The target is a DUF992 domain-containing protein from Hyphomicrobiales.

Target sequence: MNWLRIAAVAVLSGCAFPAAAKDAVSCGGAAMLGGAQLNCSHVEAKAPPQFCSFSWALHMATGDQKIVEGSFLLPPGAANVQVYQGGGFDRAMSDPIVICRGTK

Starting minibinder: HETLEEIFFAIDREWEERARALGVRNVSMAASSEDPDEPPYMFFILLEAPALSPENERRLREIAEEVTREFRRKLAER

Co-folded model of the target and the binder:
């Protein structure tokens, strides 16, 4: 029953100072130690929940490259939430591309 | 035909309602696929959760499985 990948509860933090201007969601990706993870924060307390899509080019430990894709919903105040985790990768081929839209 | 965004909000609402009945507050979800030919797997996001009994953890996992099946069904119907 471990596919749930329940993320740790995050208390709202106001640490999103250098985030891209005007964007409500700030993400960081790391690919190392045989795995990759994408963590995101919703940094605009007044913005609505955000529906986001991402695409991320990763290098597999086997030598192949793979593009992983996904979507997530992130409410205001979410901090450092793991929205993707995968194994078998040893580095990123690019930064993750994340595109979000606010909804009511 | 529902958009992906509409499917996400509908599934998230069901997940929130059922998780809240077990005392879990402020939840959401993500889904991703490492291979475009594979069905996506879901991450269930808990932003505020009390310590849960083993029984309630099991029930939450059962709910997550049901919600995942419904999510995949809606994707297939697109």
């Amino acid at each position: 029953m471990n596919w749930l990948r329940i993320a740790a509860v995050a208390v709202l933090s106001g640490c999103a100072f250098p985030a891209a201007a005007k964007d409500a969601v700030s993400c960081g990706g790391a690919a190392m130690l045989g795995g990759a993870q994408l963590n995101c924060s919703h940094v605009e307390a007044k913005a609505p929940p955000q529906f986001c899509s991402f695409s991320w080019a990763l290098h597999m430990a086997t030598g192949d490259q793979k593009i992983v894709e996904g979507s997530f919903l992130l409410p205001p105040g979410a901090a450092n939430v793991q929205v993707y985790q995968g194994g078998g990768f040893d580095r990123a081929m690019s930064d993750p591309i994340v595109i979000c839209r606010g909804t009511k | 035909h529902e958009t992906l965004e509409e499917i996400f909000f509908a599934i998230d609402r069901e997940w929130e309602e059922r998780a809240r009945a077990l005392g879990v507050r402020n939840v959401s979800m993500a889904a991703s696929s490492e291979d475009p030919d594979e069905p996506p797997y879901m991450f269930f996001i808990l932003l505020e959760a009390p310590a849960l009994s083993p029984e309630n953890e099991r029930r939450l996992r059962e709910i997550a499985e049901e919600v995942t099946r419904e999510f995949r069904r809606k994707l297939a119907e697109r």

All structures and binding outcomes here come from prediction, and none has been measured.

## Design 1: E5->D/F8->T

After E5->D/F8->T in its first helix, the binder is predicted to hold the target more loosely than the starting design, which remains the reference. Both original residues rest against target F51, and F8 also reaches target S71 and F72. The variant cannot be placed reliably. Shorter side chains probably leave this aromatic patch poorly covered, though either substitution could be responsible.

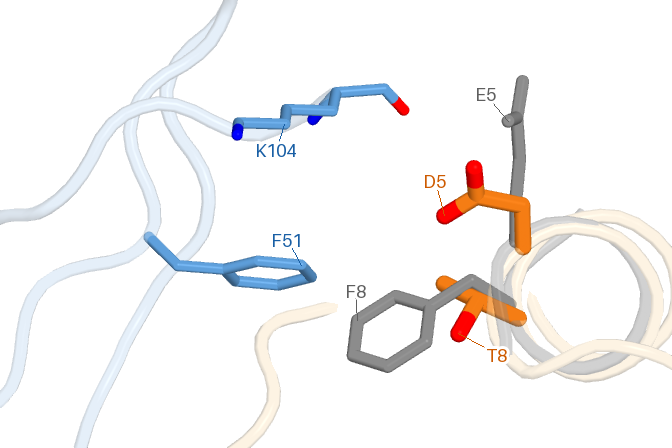
E5->D/F8->T near target F51 and K104, with the old binder overlaid on the new pose, old side chains in gray, new ones in orange and target residues in blue. Only one of the repeated predictions is pictured each time, with dashes for its possible hydrogen bonds; the description keeps to bonds found in a majority of the models.

## Design 2: S32->A

S32->A, in the first strand, is computed to be about equivalent to the reference and is not kept. Serine touches target F54 and Y84, while alanine retains only Y84, and binder L47 picks up target V81. The hydroxyl appears dispensable.

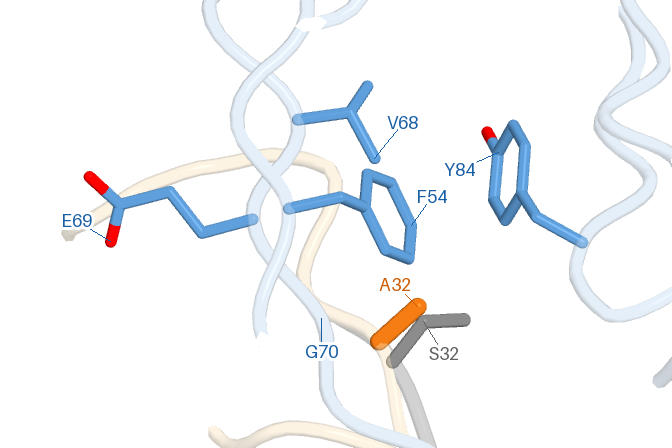
S32->A beside target F54, V68 and Y84.

## Design 3: F43->P/R61->M

In silico, the affinity of F43->P/R61->M declines, so the reference stands. Binder F43, in the second strand, only grazes target Q82 through Y84 and Q85, and R61, in the second helix, has no consistent partner on the target. The variant has no dependable binding mode. Proline lacks an amide hydrogen and fits strands poorly, so a disturbed binder sheet is plausible, although the pair is not separated.

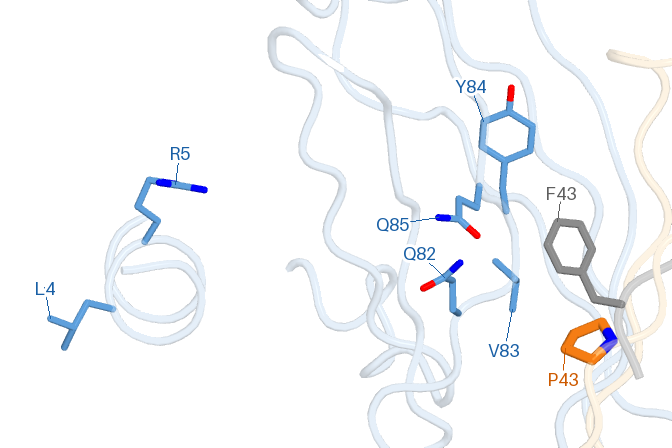
F43->P facing target Q82, V83, Y84 and Q85.

## Design 4: N26->K/S33->R

The predicted binding call for N26->K/S33->R, at opposite ends of the first strand, is a large gain, and this becomes the reference. Where asparagine just brushes target P75, lysine lies against the ring and hydrogen-bonds to the backbone of target P76, a good use of its long aliphatic stem and terminal amine. Binder R33 keeps serine's main-chain hydrogen bond with target E69, and binder S32 loses target F54. The new contacts are at position 26, but arginine near an acidic residue may also help, so the credit stays with the pair.

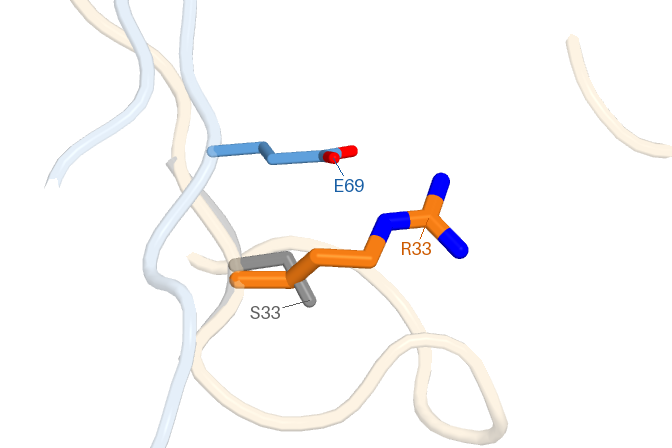
S33->R next to target E69.

## Design 5: E34->Y/Y41->I

Checked in silico, E34->Y/Y41->I looks like a major downgrade and is dropped. In the reference, E34 in the binder's loop sits against target V68, Y84 and F89 and hydrogen-bonds to Y84. Binder Y41, in the second strand, also leans on target Y84 and bonds to the backbone of target Q85. No convincing complex emerges for the variant, perhaps because two neighbours of the same target tyrosine change shape and hydrogen-bonding ability at once.

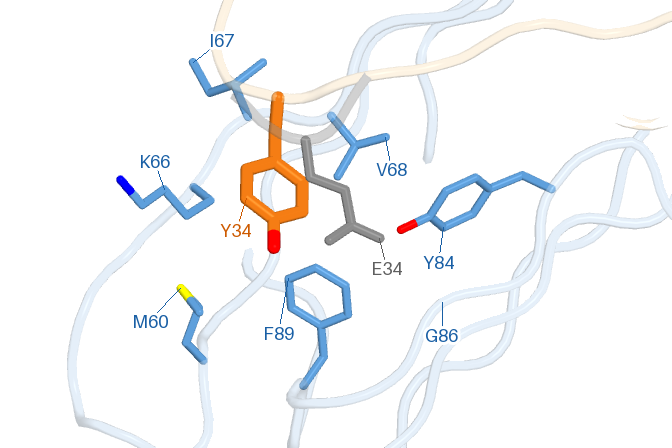
E34->Y among target K66, V68, Y84 and F89.

## Design 6: A30->K

The thing to know about A30->K is that it greatly weakens the modelled interaction, so alanine stays. From the middle of the binder's first strand, its methyl group nestles against target F72 and V83. With lysine the placement becomes uncertain, probably because a long, charged side chain cannot fit this close, nonpolar site.

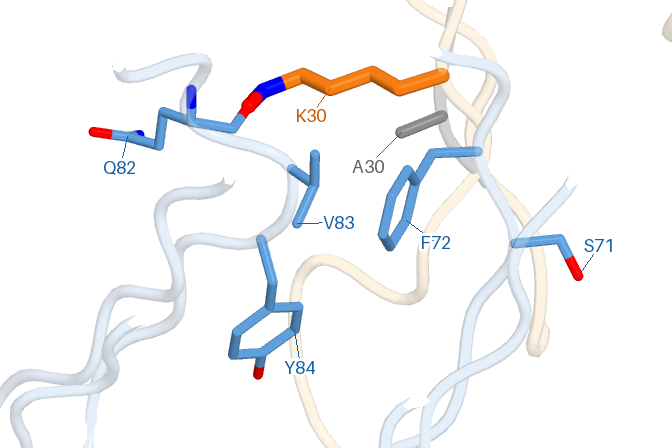
A30->K opposite target F72 and V83.

## Design 7: E5->D/S32->D

With E5->D/S32->D, the binder is expected to hold on far more loosely than the reference, which is retained. There, binder E5 lies against target F51 and forms a salt bridge with target R101, while binder S32 touches target Y84. The variant does not dock convincingly. Aspartate may fall short at position 5, or bring an unwelcome charge against the aromatic ring at position 32, or both.

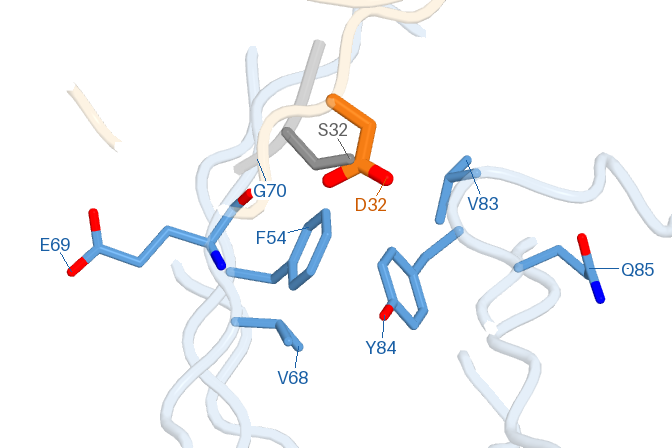
S32->D surrounded by target F54, V68, E69 and Y84.

## Design 8: E5->K/R33->E

Against the reference, E5->K/R33->E computes as much weaker and is discarded. No trustworthy pose remains, so the explanation rests on the old contacts. Lysine puts a positive charge where binder E5 pairs with target R101, and glutamate puts a negative one where binder R33 shares a main-chain bond with target E69. Either reversal could create repulsion.

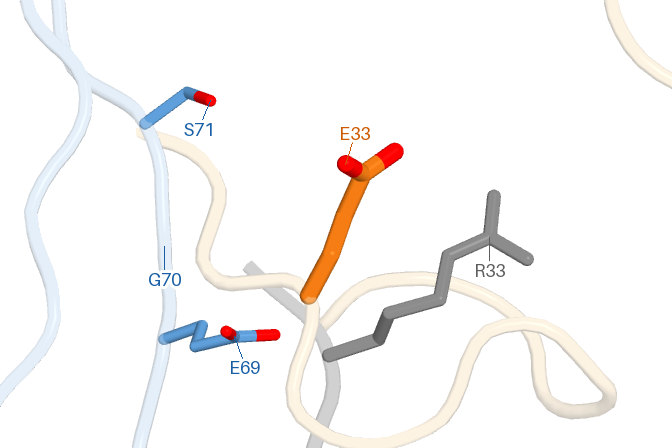
R33->E near target E69, G70 and S71, with the old binder overlaid on the new pose.

## Design 9: A30->W

The computed affinity of A30->W falls far below that of the reference, which is unchanged. Alanine's fit against target F72 and V83 gives way to an ill-defined complex. Tryptophan is largely nonpolar and still fares badly, as lysine does, which points to size. A bulky residue here probably holds the binder's strand away from the target's.

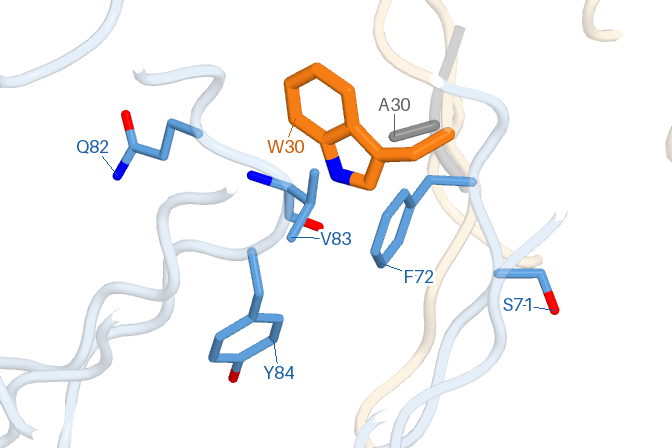
A30->W by target F72 and V83, with the old binder superimposed on the new pose.

## Design 10: K26->V

For K26->V the prediction is a large loss, and lysine is kept. Valine has neither the reach that lays binder K26 along target P75 nor a side-chain donor for the backbone of target P76, and the variant finds no reliable position. Yet the starting asparagine supports a complex without that bond, so valine's branched, nonpolar shape may be part of the trouble.

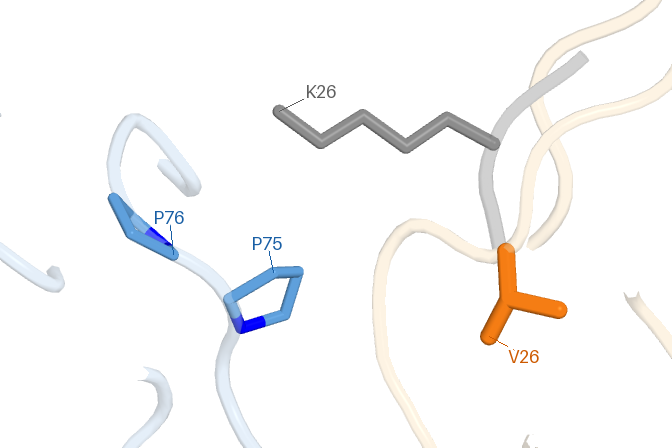
K26->V beside target P75 and P76.

## Design 11: A30->F/R33->V

Modelled together, A30->F/R33->V looks like a severe downgrade, and neither is carried forward. The binder cannot be positioned with confidence. Phenylalanine probably crowds target F72 and V83, in line with the other large replacements for binder A30. Valine could in principle keep the main-chain bond to target E69, and its own effect is unknown.

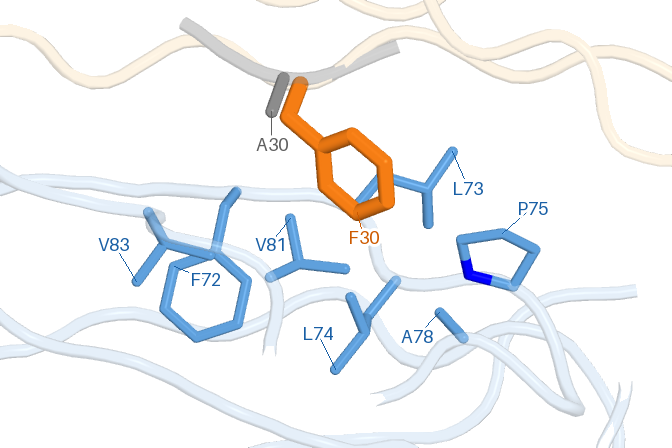
A30->F near target F72, L74, V81 and V83, with the old binder overlaid on the new pose.

## Design 12: Y41->K

Y41->K, in the second strand, strengthens the predicted interaction and gives the new reference. Lysine preserves the hydrogen bond to the backbone of target Q85 but gives up tyrosine's packing against target Y84. An aromatic ring thus seems unnecessary here, though the contacts alone do not explain the gain.

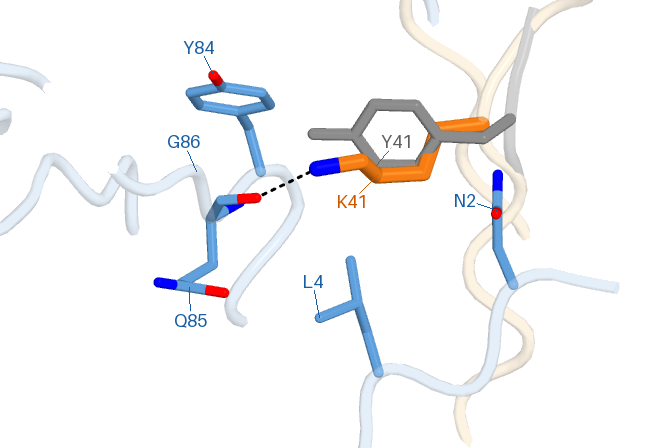
Y41->K alongside target Y84, Q85 and G86.

## Design 13: S32->P

After S32->P, the modelled binder grips more loosely than the reference, so the substitution is set aside. Proline still touches target Y84, and binder L47 gains target A78. However, binder E34 loses target F89, and binder K41 and F43 lose their respective hydrogen bond and packing with target Q85. Proline's constrained backbone may distort the end of the first strand and shift the adjoining loop and strand.

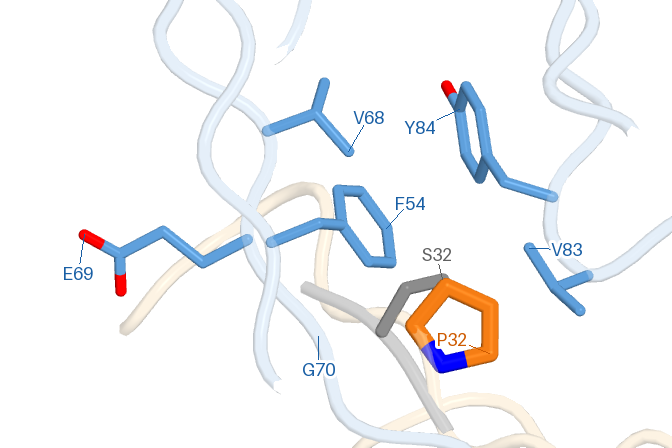
S32->P among target F54, V68 and Y84.

## Design 14: L4->F

Compared with the reference, L4->F is predicted to bind more strongly, and it is adopted. Leucine, near the start of the first helix, scarcely reaches target S71, whereas phenylalanine settles against it. Binder L47 also gains contact with target A78. The broader ring probably fills spare room at this edge of the interface.

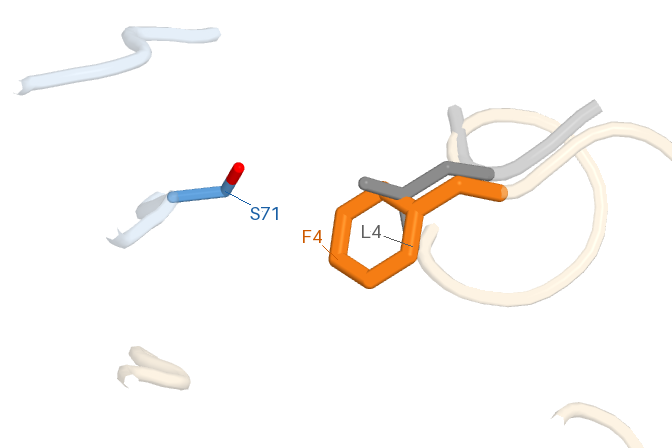
L4->F next to target S71.

## Design 15: D12->H/S32->A

In silico, affinity improves with D12->H/S32->A, and both enter the reference. Position 12 in the first helix still meets target L73, position 32 still meets target Y84, and binder E34 loses target F89, so the contacts offer no clear cause. Histidine may be a better neighbour for leucine than a charged aspartate is. S32->A alone makes little difference in design 2, but that is another background, so the gain cannot be assigned to histidine.

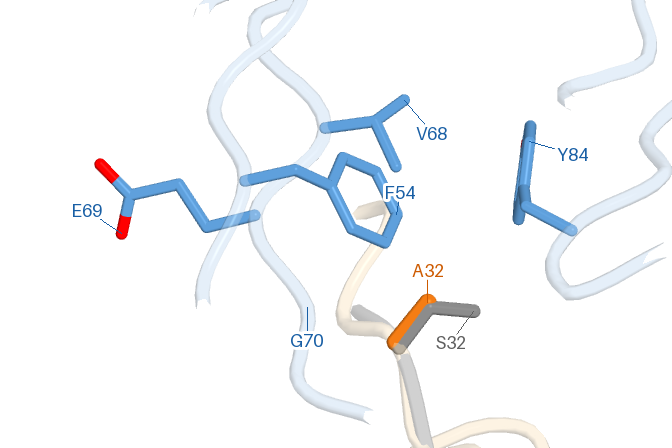
S32->A with target F54, V68 and Y84 nearby.

## Design 16: E34->D

The computed call for E34->D is essentially no change, and the reference keeps glutamate. Aspartate maintains the loop's packing against target V68 and Y84 and its hydrogen bond to Y84, and adds a backbone hydrogen bond to target K66. The loop seems able to accommodate either acid, with no evident benefit from the added bond.

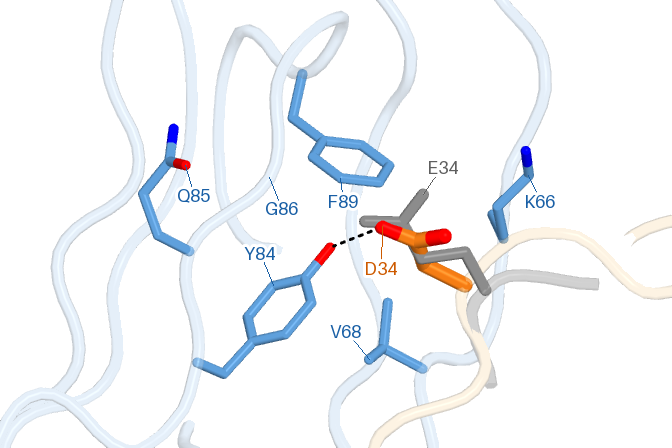
E34->D near target K66, V68, Y84 and F89.

## Design 17: H12->F/F71->M

Checked computationally, H12->F/F71->M looks like a wash, leaving the reference in place. Phenylalanine rests on target L73 as histidine does, and neither residue at position 71, in the binder's second helix, engages the target consistently. Binder F43 loses target V83. Position 12 appears to tolerate either ring.

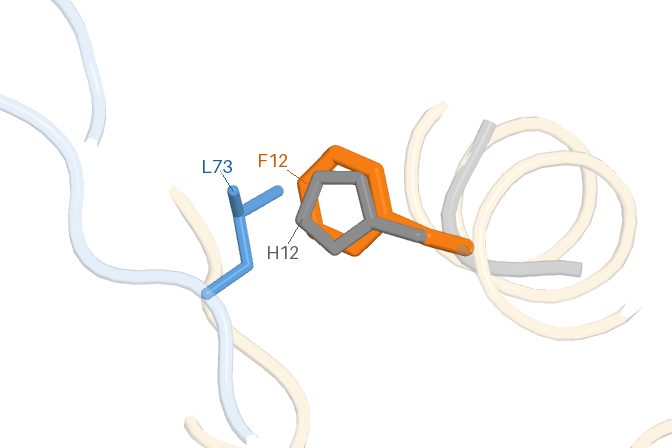
H12->F against target L73.

## Design 18: K26->N/I45->F

K26->N/I45->F leaves the predicted interaction about where it is and is not adopted. Asparagine keeps contact with target P75 but loses the bond to the backbone of target P76. In the second strand, phenylalanine extends isoleucine's contact with target V81 to Q82 and V83. A loss and a gain may be cancelling, or both effects may be small.

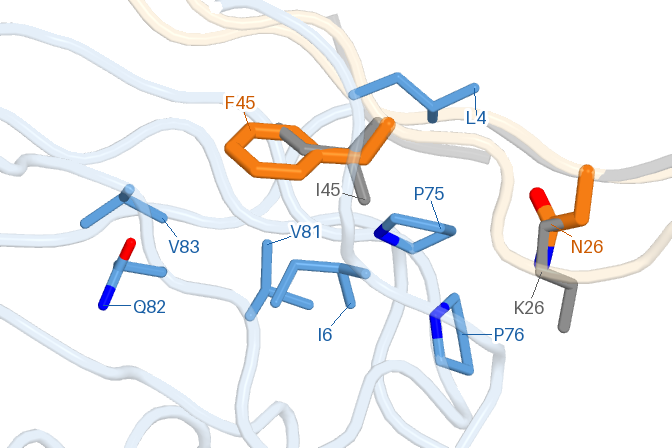
K26->N/I45->F near target P75, P76 and V81 through V83, with the old binder overlaid on the new pose.

## The best design

The best design overall is design 15, which carries L4->F/D12->H/N26->K/S32->A/S33->R/Y41->K. It is predicted to bind far better than the start, and its interface is modelled with confidence.

Final sequence: HETFEEIFFAIHREWEERARALGVRKVSMAAAREDPDEPPKMFFILLEAPALSPENERRLREIAEEVTREFRRKLAER

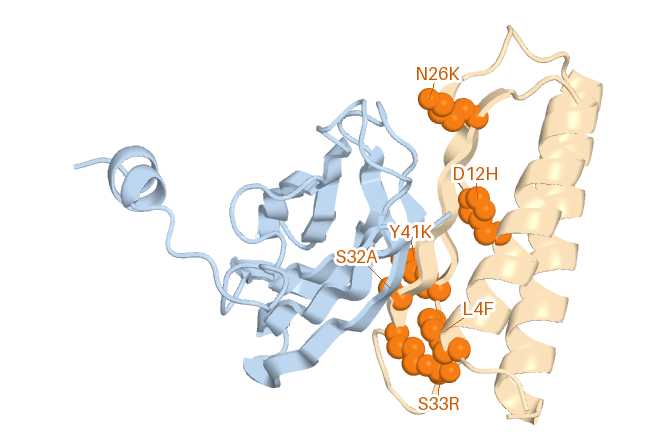
The whole final complex, with the target in pale blue, the binder in pale orange and side chains that differ from the start as orange spheres.

## What this target wants

The predictions favor a binder that pairs a strand with the target's own. Binder M29, A31 and R33 make main-chain hydrogen bonds with target L73, S71 and E69, and binder S28 adds a bond to the backbone of target L73. The side chains between them do best when small: alanine at 30 against target F72 and V83, and alanine or serine at 32 against target Y84. At the strand's ends, lysine at 26 and arginine at 33 are favored as a pair, though asparagine at 26 is tolerated alongside phenylalanine at 45.

On one side, the modelled first helix covers target F51, S71, F72 and L73 with the rings of binder F4, F8, F9 and H12, while binder E5 pairs with target R101. On the other, the nonpolar binder residues F43, I45 and L47 cover target P75, A78, V81 and V83 through Q85. Near target Y84 and Q85, the predictions accept either acid at binder position 34 and prefer lysine to tyrosine at 41.

The clearest things to avoid, from predictions on single substitutions, are bulk at binder position 30, valine at 26 and proline at 32. Paired substitutions also argue, without isolating a cause, against shortening E5 together with a smaller residue at 8 or an acid at 32, reversing the charges at 5 and 33, combining tyrosine at 34 with isoleucine at 41, and placing proline at 43.